The target was the polymerase nucleotidyl transferase domain-containing protein from the DPANN group.

Target sequence: MGWREDLDRFRGLVEKEYSPEKIILFGSRARGDEFTDSDVDLLIVSEKFENMSFRERMIKMQFLWEGDELLEALCYTPDEFEKKKRQFGIVKKGVEEGIAI

Starting minibinder sequence: MSKISEKIISKIELKADELMEAFEEAVKKLYGSDSKKLLSKYSRKKDRLERKLKRYLSEEDPDYEYIEPIIERIELIAKMEKILEKVIKSQ

This is the structural model for those sequences.
């Protein structure tokens, strides 16, 4: 199964369970210059991450992901996301270069 | 492959520790060759994460918020590997 089909399935599950305000694909797969084994890099923004530790968010995303690629899912509440996107770093770069899906 | 994920997805509202128990239940139903394929998949994912971690730690200005999730994922996969090894030995 191709990475796009795995991502579409993952997105549907995340939308159902977390009602995210944003899912942004970034990194090489958003730019279209990925290798076969490149990561799938995502920013996911949902109020439903409130009261979940970062560890719990990560574990749940890993269990939803069926692809062979590494999933790099950065999961934030909207408040966390707004703070992070104003800081220099991966979130700001992801917002600037990423594709909403 | 999707058979295990489908069973776990139906339990997504569970706490993280409970999801690991559901994972063990799901893998107990696999044939030995499927269990070994899955173990190899997770071993390769862990190896890639460890190489990624080394690259990040060698950078001039590493993003520590990005490094911690990598460590947590390595630990999660190691636990999944132990479960699979246990199931394979019982077959």
């Amino acid at each position: 199964m191709g990475w796009r089909e795995d991502l579409d399935r993952f997105r549907g599950l995340v939308e159902k369970e977390y009602s995210p305000e944003k899912i942004i694909l970034f990194g090489s797969r958003a730019r279209g210059d990925e290798f076969t084994d490149s990561d799938v890099d995502l920013l996911i923004v949902s109020e439903k991450f409130e009261n979940m530790s970062f560890r719990e968010r990560m574990i749940k995303m890993q269990f939803l992901w069926e692809g062979d690629e590494l999933l790099e899912a950065l999961c934030y509440t909207p408040d966390e996301f707004e703070k992070k996107k104003r800081q220099f770093g991966i979130v700001k770069k992801g917002v600037e270069e990423g594709i909403a899906i | 492959m999707s058979k295990i994920s489908e069973k776990i997805i139906s339990k997504i509202e569970l706490k993280a520790d409970e999801l690991m128990e559901a994972f063990e239940e799901a893998v107990k139903k696999l044939y030995g060759s499927d269990s070994k394929k899955l173990l190899s998949k997770y071993s390769r994912k862990k190896d890639r994460l460890e190489r990624k971690l080394k690259r990040y730690l060698s950078e001039e200005d590493p993003d520590y918020e990005y490094i911690e999730p990598i460590i947590e994922r390595i630990e999660l996969i190691a636990k999944m590997e132990k479960i699979l090894e246990k199931v394979i030995k019982s077959q």

All structures and effects on binding described here came from comparing computed models, and none was measured.

## I8M and F23V

After I8M and F23V, the binder was predicted to bind far more loosely than the starting design. Binder Ile8 in helix 1 and Phe23 in helix 2 had both rested against target Phe63. The mutant could not be docked reliably, so disrupted packing around that ring was only a plausible cause.

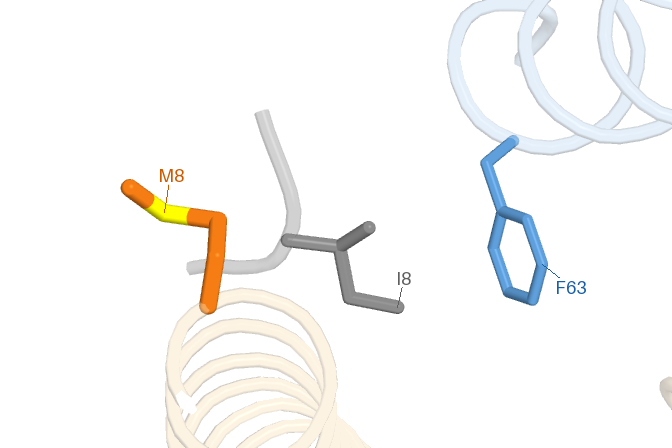
I8M beside target Phe63, overlaid on the earlier pose, with the old side chain gray, the new one orange and target residues blue. Here and below, any dashes link polar atoms that lie close in one sampled model; only those that persist from model to model count as bonds in the text.

## M80F

M80F was modelled as strongly destabilizing for binding. Binder Met80, in helix 4, had also lain against target Phe63, and the mutant's placement was uncertain. A flexible methionine may have fitted around the target ring in a way that rigid phenylalanine could not.

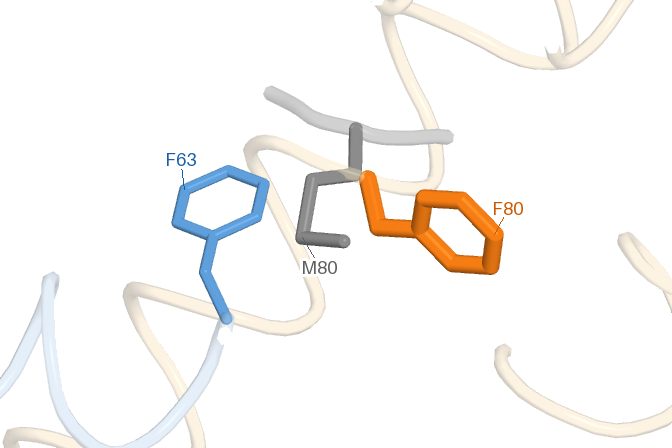
M80F near target Phe63, overlaid on the earlier pose.

## F23Y

With F23Y, the binder's predicted affinity fell. The substitution added just a hydroxyl to the ring that met target Phe63, yet no dependable pose emerged. The site may have had little tolerance for a change in shape or polarity.

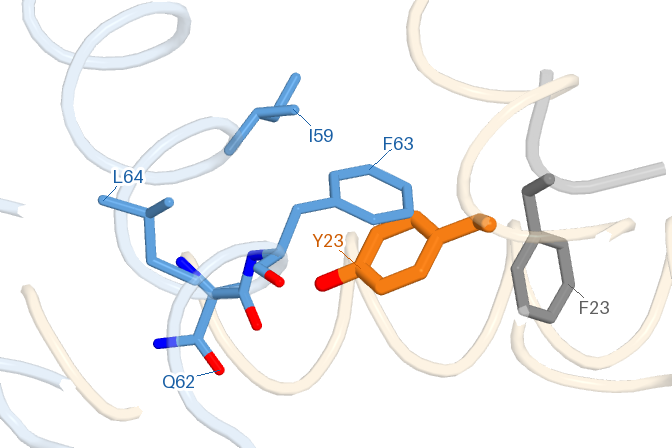
F23Y with target Ile59, Gln62, Phe63 and Leu64, overlaid on the earlier pose.

## M1E, E13N and F23R

Introduced together, M1E, E13N and F23R severely impaired modelled binding. Binder loop residues Met1 and Glu13 had only grazed target Glu66 and Lys60, respectively. Replacing Phe23 with a charged side chain beside target Phe63 was the likeliest problem, though the substitutions were not separated and the pose was unresolved.

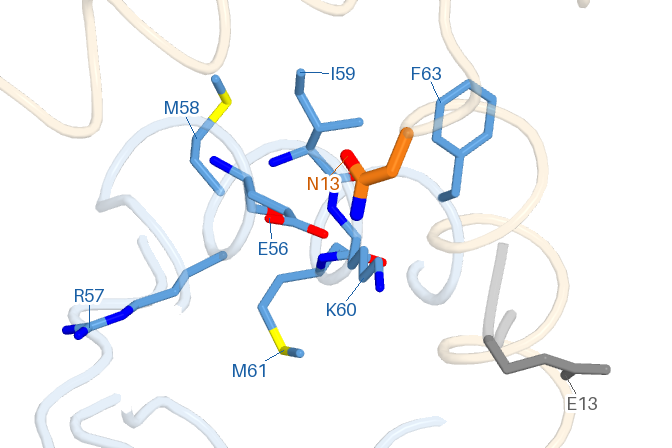
E13N near target Glu56 through Met61 and Phe63, overlaid on the earlier pose.

## M20W, K41Y and R48F

The M20W, K41Y and R48F mutant was predicted to bind much less tightly than the best design so far, still the starting one. Binder Met20 had contacted target Phe63, while Lys41 and Arg48 in helix 3 had formed salt bridges with target Asp68 and Asp39, respectively. No reliable pose was found, but the aromatics removed two positive charges facing acidic loops and may have crowded target Phe63.

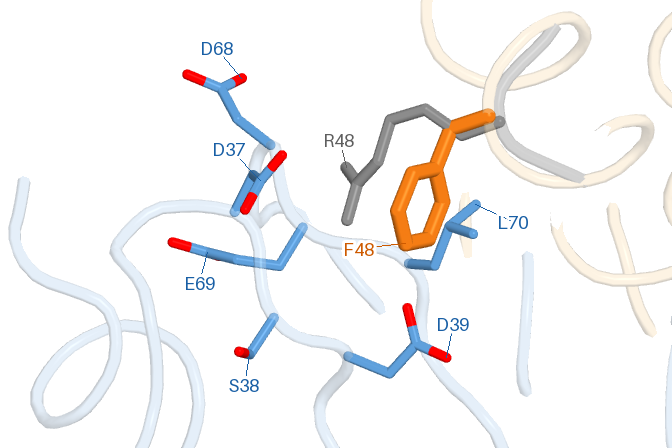
R48F with target Asp37, Asp39, Asp68 and Leu70, overlaid on the earlier pose.

## L76N

After L76N, the binder was expected to bind more loosely. Binder Leu76, in helix 4, had packed against target Ile59 and Gln62. The mutant's position was uncertain, but polar asparagine probably covered this largely hydrophobic patch poorly.

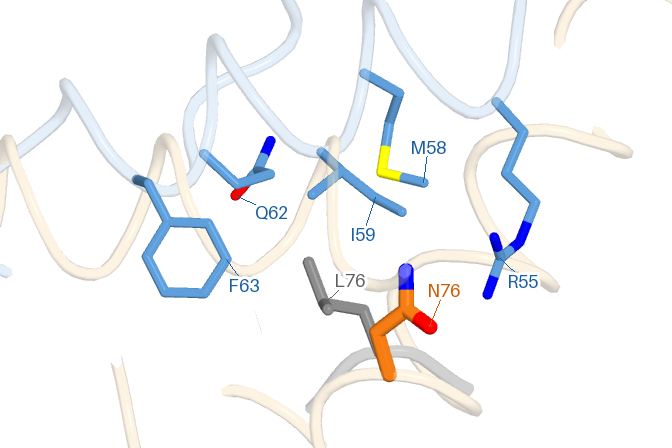
L76N with target Met58, Ile59, Gln62 and Phe63, overlaid on the earlier pose.

## K45H

K45H was predicted to be strongly stabilizing for binding, and the mutant became the best design so far. Binder Lys45, in helix 3, had hydrogen-bonded to the backbone of target Gly67 and lain against Asp68 and Leu70. His45 instead bonded to the backbone of target Asp68 and Glu69, packing against both and Leu70.

The compact, polar ring seemed to suit this loop's exposed backbone. Binder Ile4 and Ser5 also gained backbone hydrogen bonds to target Glu66, although binder Lys41 lost its salt bridge.

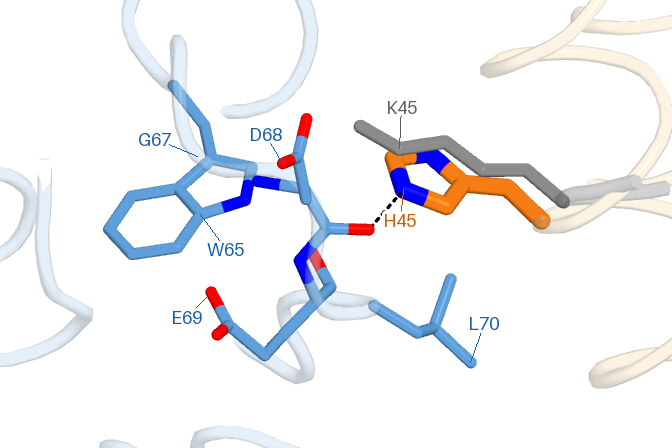
K45H beside target Trp65 and the loop from Gly67 to Leu70.

## I77M

I77M lowered the predicted affinity relative to the K45H design. Binder Ile77, in helix 4, had only brushed target Gln62, and methionine made equally marginal contact with target Gln62 and Leu70. The hydrogen bonds from binder Ile4 and Ser5 disappeared, while binder Glu75 gained a salt bridge to target Arg55. This exchange did not clearly explain the result.

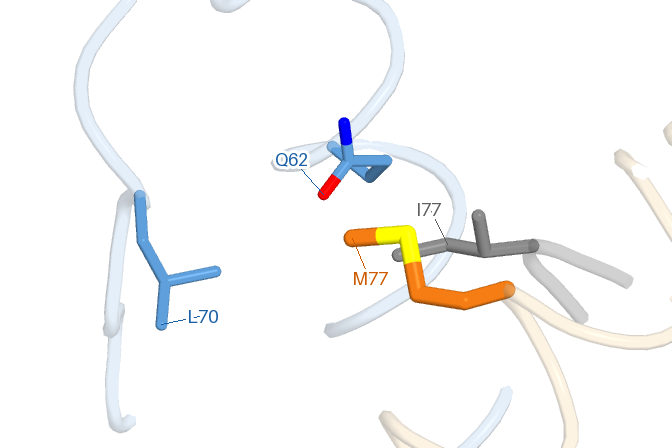
I77M near target Gln62 and Leu70.

## E13D, F23W and R44P

Swapped into the best design so far, E13D, F23W and R44P sharply weakened computed binding and left no trustworthy pose. Binder Glu13 had sat near the like-charged target Glu17 and made a backbone hydrogen bond to target Lys60, while binder Arg44 had just reached target Asp68. Tryptophan may have fitted poorly against target Phe63, or proline may have distorted helix 3.

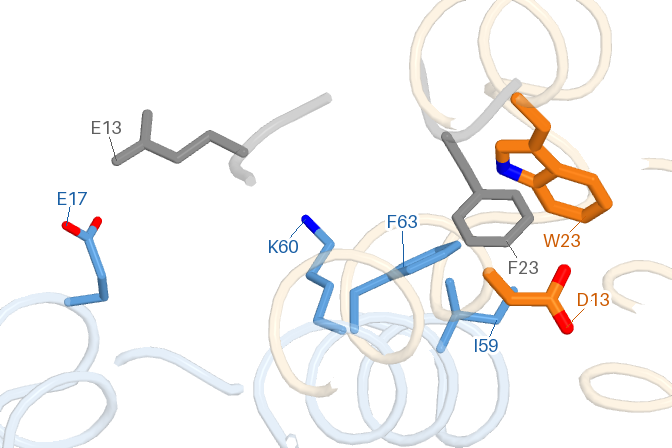
E13D and F23W with target Glu17, Ile59, Lys60 and Phe63, overlaid on the earlier pose.

## L49F and Y66H

The modelled complex with L49F and Y66H was much weaker than that of the best design so far. Binder Phe49 kept leucine's contact with target Leu70. Binder His66, in helix 4, retained tyrosine's contact with target Ile90 and added a hydrogen bond to target Glu72. Elsewhere, binder Ile4 and Ser5 lost their bonds to target Glu66 and other contacts formed, but nothing clearly accounted for so large a drop.

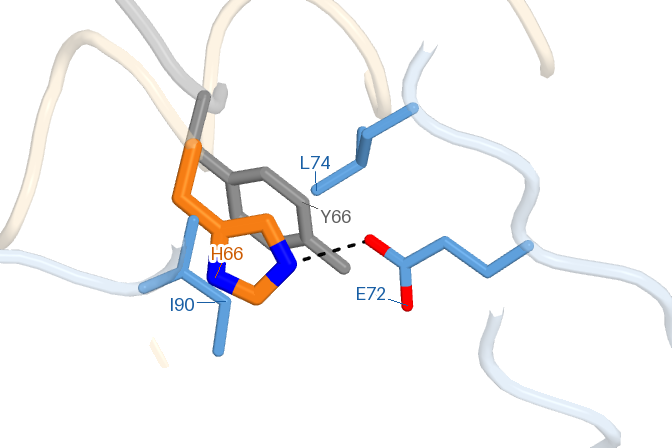
Y66H with target Glu72, Leu74 and Ile90.

## K3G and P69F

After K3G and P69F, the binder was predicted to bind more tightly, and both substitutions were carried forward. Gly3 gave up binder Lys3's contact with target Glu66, and the neighboring hydrogen bonds to that residue were lost too. In helix 4, binder Pro69 had touched target Phe54, whereas Phe69 reached target Met58 and Leu74. Better coverage of these hydrophobic side chains was a plausible source of the gain, though neither substitution was tested alone.

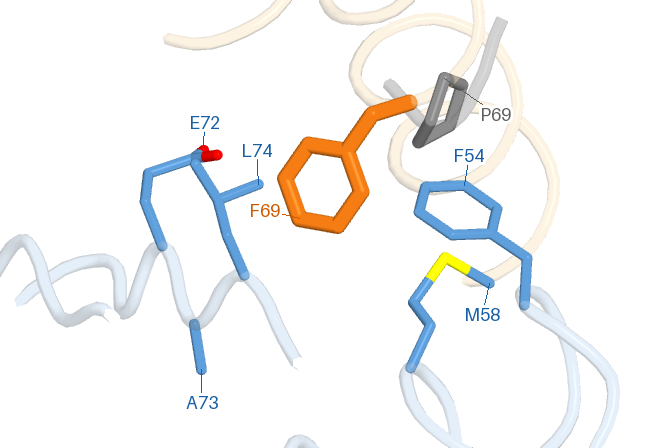
P69F with target Phe54, Met58, Glu72, Ala73 and Leu74.

## Y42F and D61N

Y42F with D61N was modelled as roughly neutral for binding and was not kept. Binder residue 42 still only skimmed target Gln62, and binder loop residue 61 still leaned on target Phe88. Neither contact appeared to need the hydroxyl or the charge that was removed.

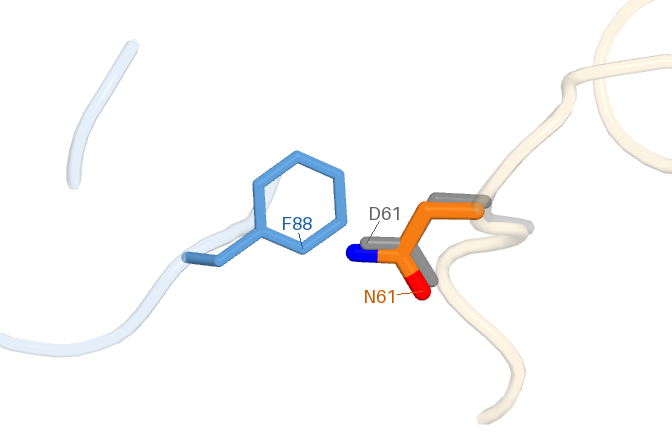
D61N beside target Phe88.

## R73S, L76F and I77F

Through R73S, L76F and I77F, all in helix 4, the predicted affinity rose, giving a new best design so far. Binder Arg73 had packed against target Met58 and hydrogen-bonded to target Gln62 and the Leu71 backbone, whereas serine scarcely reached Met58. Binder Phe76 kept leucine's contacts with target Met58, Ile59 and Gln62 and added Phe63. Binder Phe77 settled against target Gln62 and Leu70, where isoleucine had made no lasting contact.

The added packing apparently outweighed the lost hydrogen bonds. The small serine may have made room for the rings, but the individual contributions were unknown.

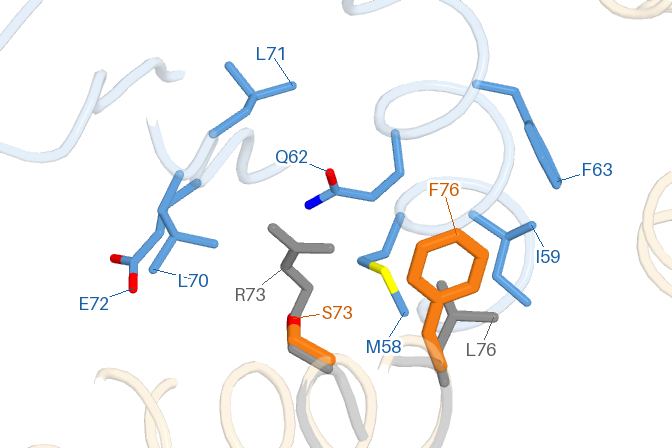
L76F and R73S with target Met58, Ile59, Gln62, Phe63, Leu70, Leu71 and Glu72.

## E13L, F23L and D63F

Added to that design, E13L, F23L and D63F greatly impaired predicted binding and shifted the pose. Binder Leu13 removed the like-charge pairing with target Glu17, but binder Leu23 no longer held target Phe63. The new phenylalanine in the binder's loop lay against target Phe88, Gly89, Ile90 and Lys93, without aspartate's hydrogen bond to the Ile90 backbone. Binder Ser5, Ile8 and Ile9 also lost contacts, suggesting that the grip around target Phe63 had loosened.

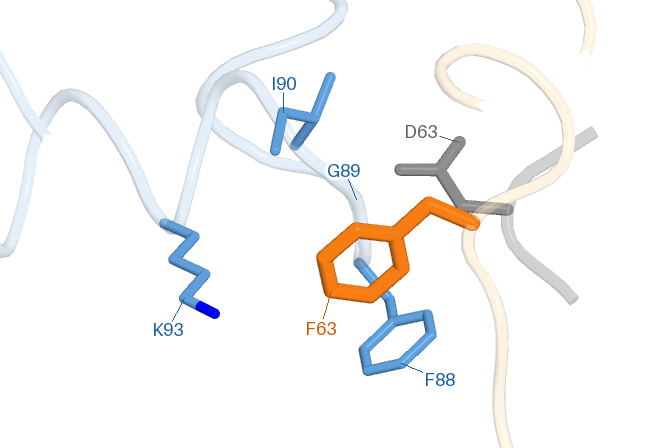
D63F with target Phe88, Gly89, Ile90 and Lys93.

## A16Y and K79E

The A16Y and K79E mutant was predicted to bind less tightly than the best design so far. Binder Tyr16, in helix 2, touched target Ile59 as alanine had. Binder Glu79 removed lysine's like-charge pairing with target Arg55 but made no stable contact itself. Binder Phe76 lost its contact with target Met58, so the bulky tyrosine may have disturbed nearby packing.

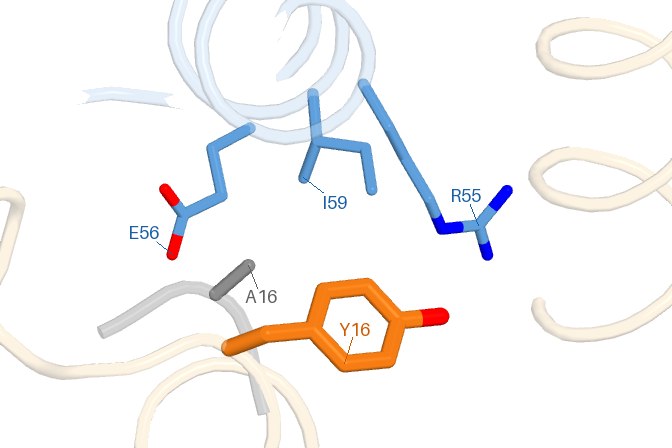
A16Y with target Arg55, Glu56 and Ile59.

## I12Q, H45F and P62K

After I12Q, H45F and P62K, the binder was predicted to bind more loosely. Binder Gln12 gained a hydrogen bond to target Tyr18 but lost isoleucine's packing against target Lys60, and binder Lys62 made only a glancing new contact with target Phe88. Binder Phe45 lay along target Asp68, Glu69 and Leu70 without histidine's hydrogen bond to the Asp68 backbone. That loss fitted a preference for a polar ring there, although it was not tested separately.

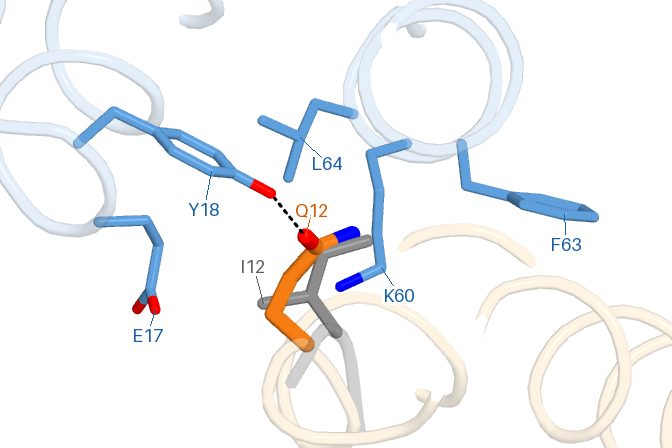
I12Q with target Glu17, Tyr18, Lys60, Phe63 and Leu64.

## I88L

With I88L, predicted binding stayed about the same, and the substitution was not kept. Neither side chain made a lasting target contact from this position near the end of helix 4.

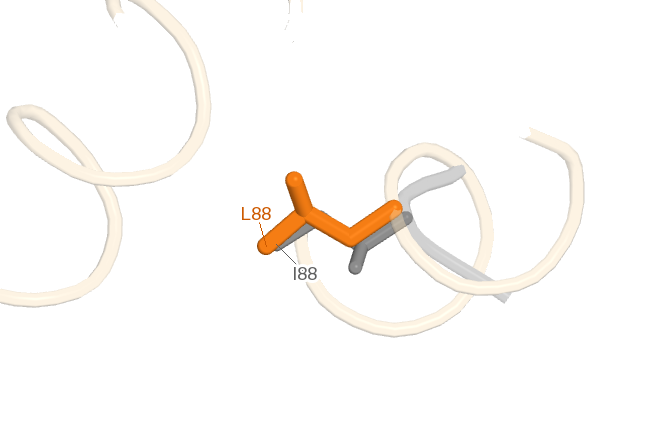
I88L, with no target residue close enough to be drawn.

## The resulting design

The best design overall carried K3G, K45H, P69F, R73S, L76F and I77F. It had a confidently modelled interface and was predicted to bind far better than the starting design.

Final sequence: MSGISEKIISKIELKADELMEAFEEAVKKLYGSDSKKLLSKYSRHKDRLERKLKRYLSEEDPDYEYIEFIIESIEFFAKMEKILEKVIKSQ

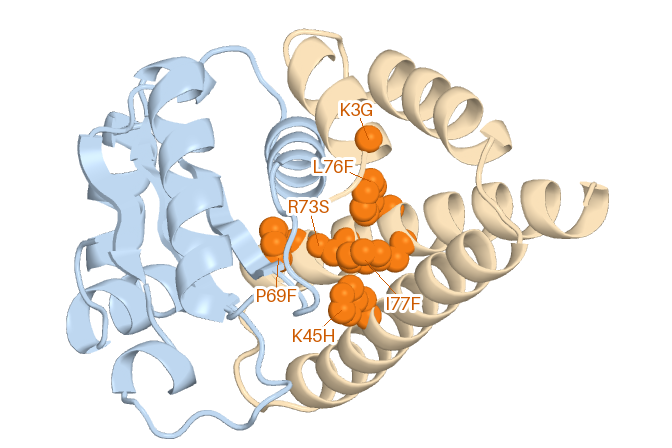
The whole complex, with the target pale blue, the binder pale orange and side chains that differ from the start as orange spheres.

The predictions favored a close hydrophobic fit around target Phe63, supplied by binder Ile8, Leu19, Met20, Phe23, Phe76 and Met80. They also favored phenylalanines at binder positions 69, 76 and 77, covering target Met58, Ile59, Leu70 and Leu74, although these arrived with other substitutions, including a small serine at 73.

At the target's acidic loops, the models preferred polar partners. Binder His45, which bonded to the target Asp68 backbone, gave the only predicted improvement traced to a single substitution. Binder Arg48 and Lys52 supplied positive charge opposite target Asp37, Asp39 and Glu72.

The predictions argued against replacing binder Phe23, since every mutant that did so fared worse, and against phenylalanine at 80, asparagine at 76 or methionine at 77. Aromatic rings were not favored everywhere: mutants that introduced them at binder positions 16, 20, 41, 48, 49 or 63 also ranked lower, though always with other substitutions present.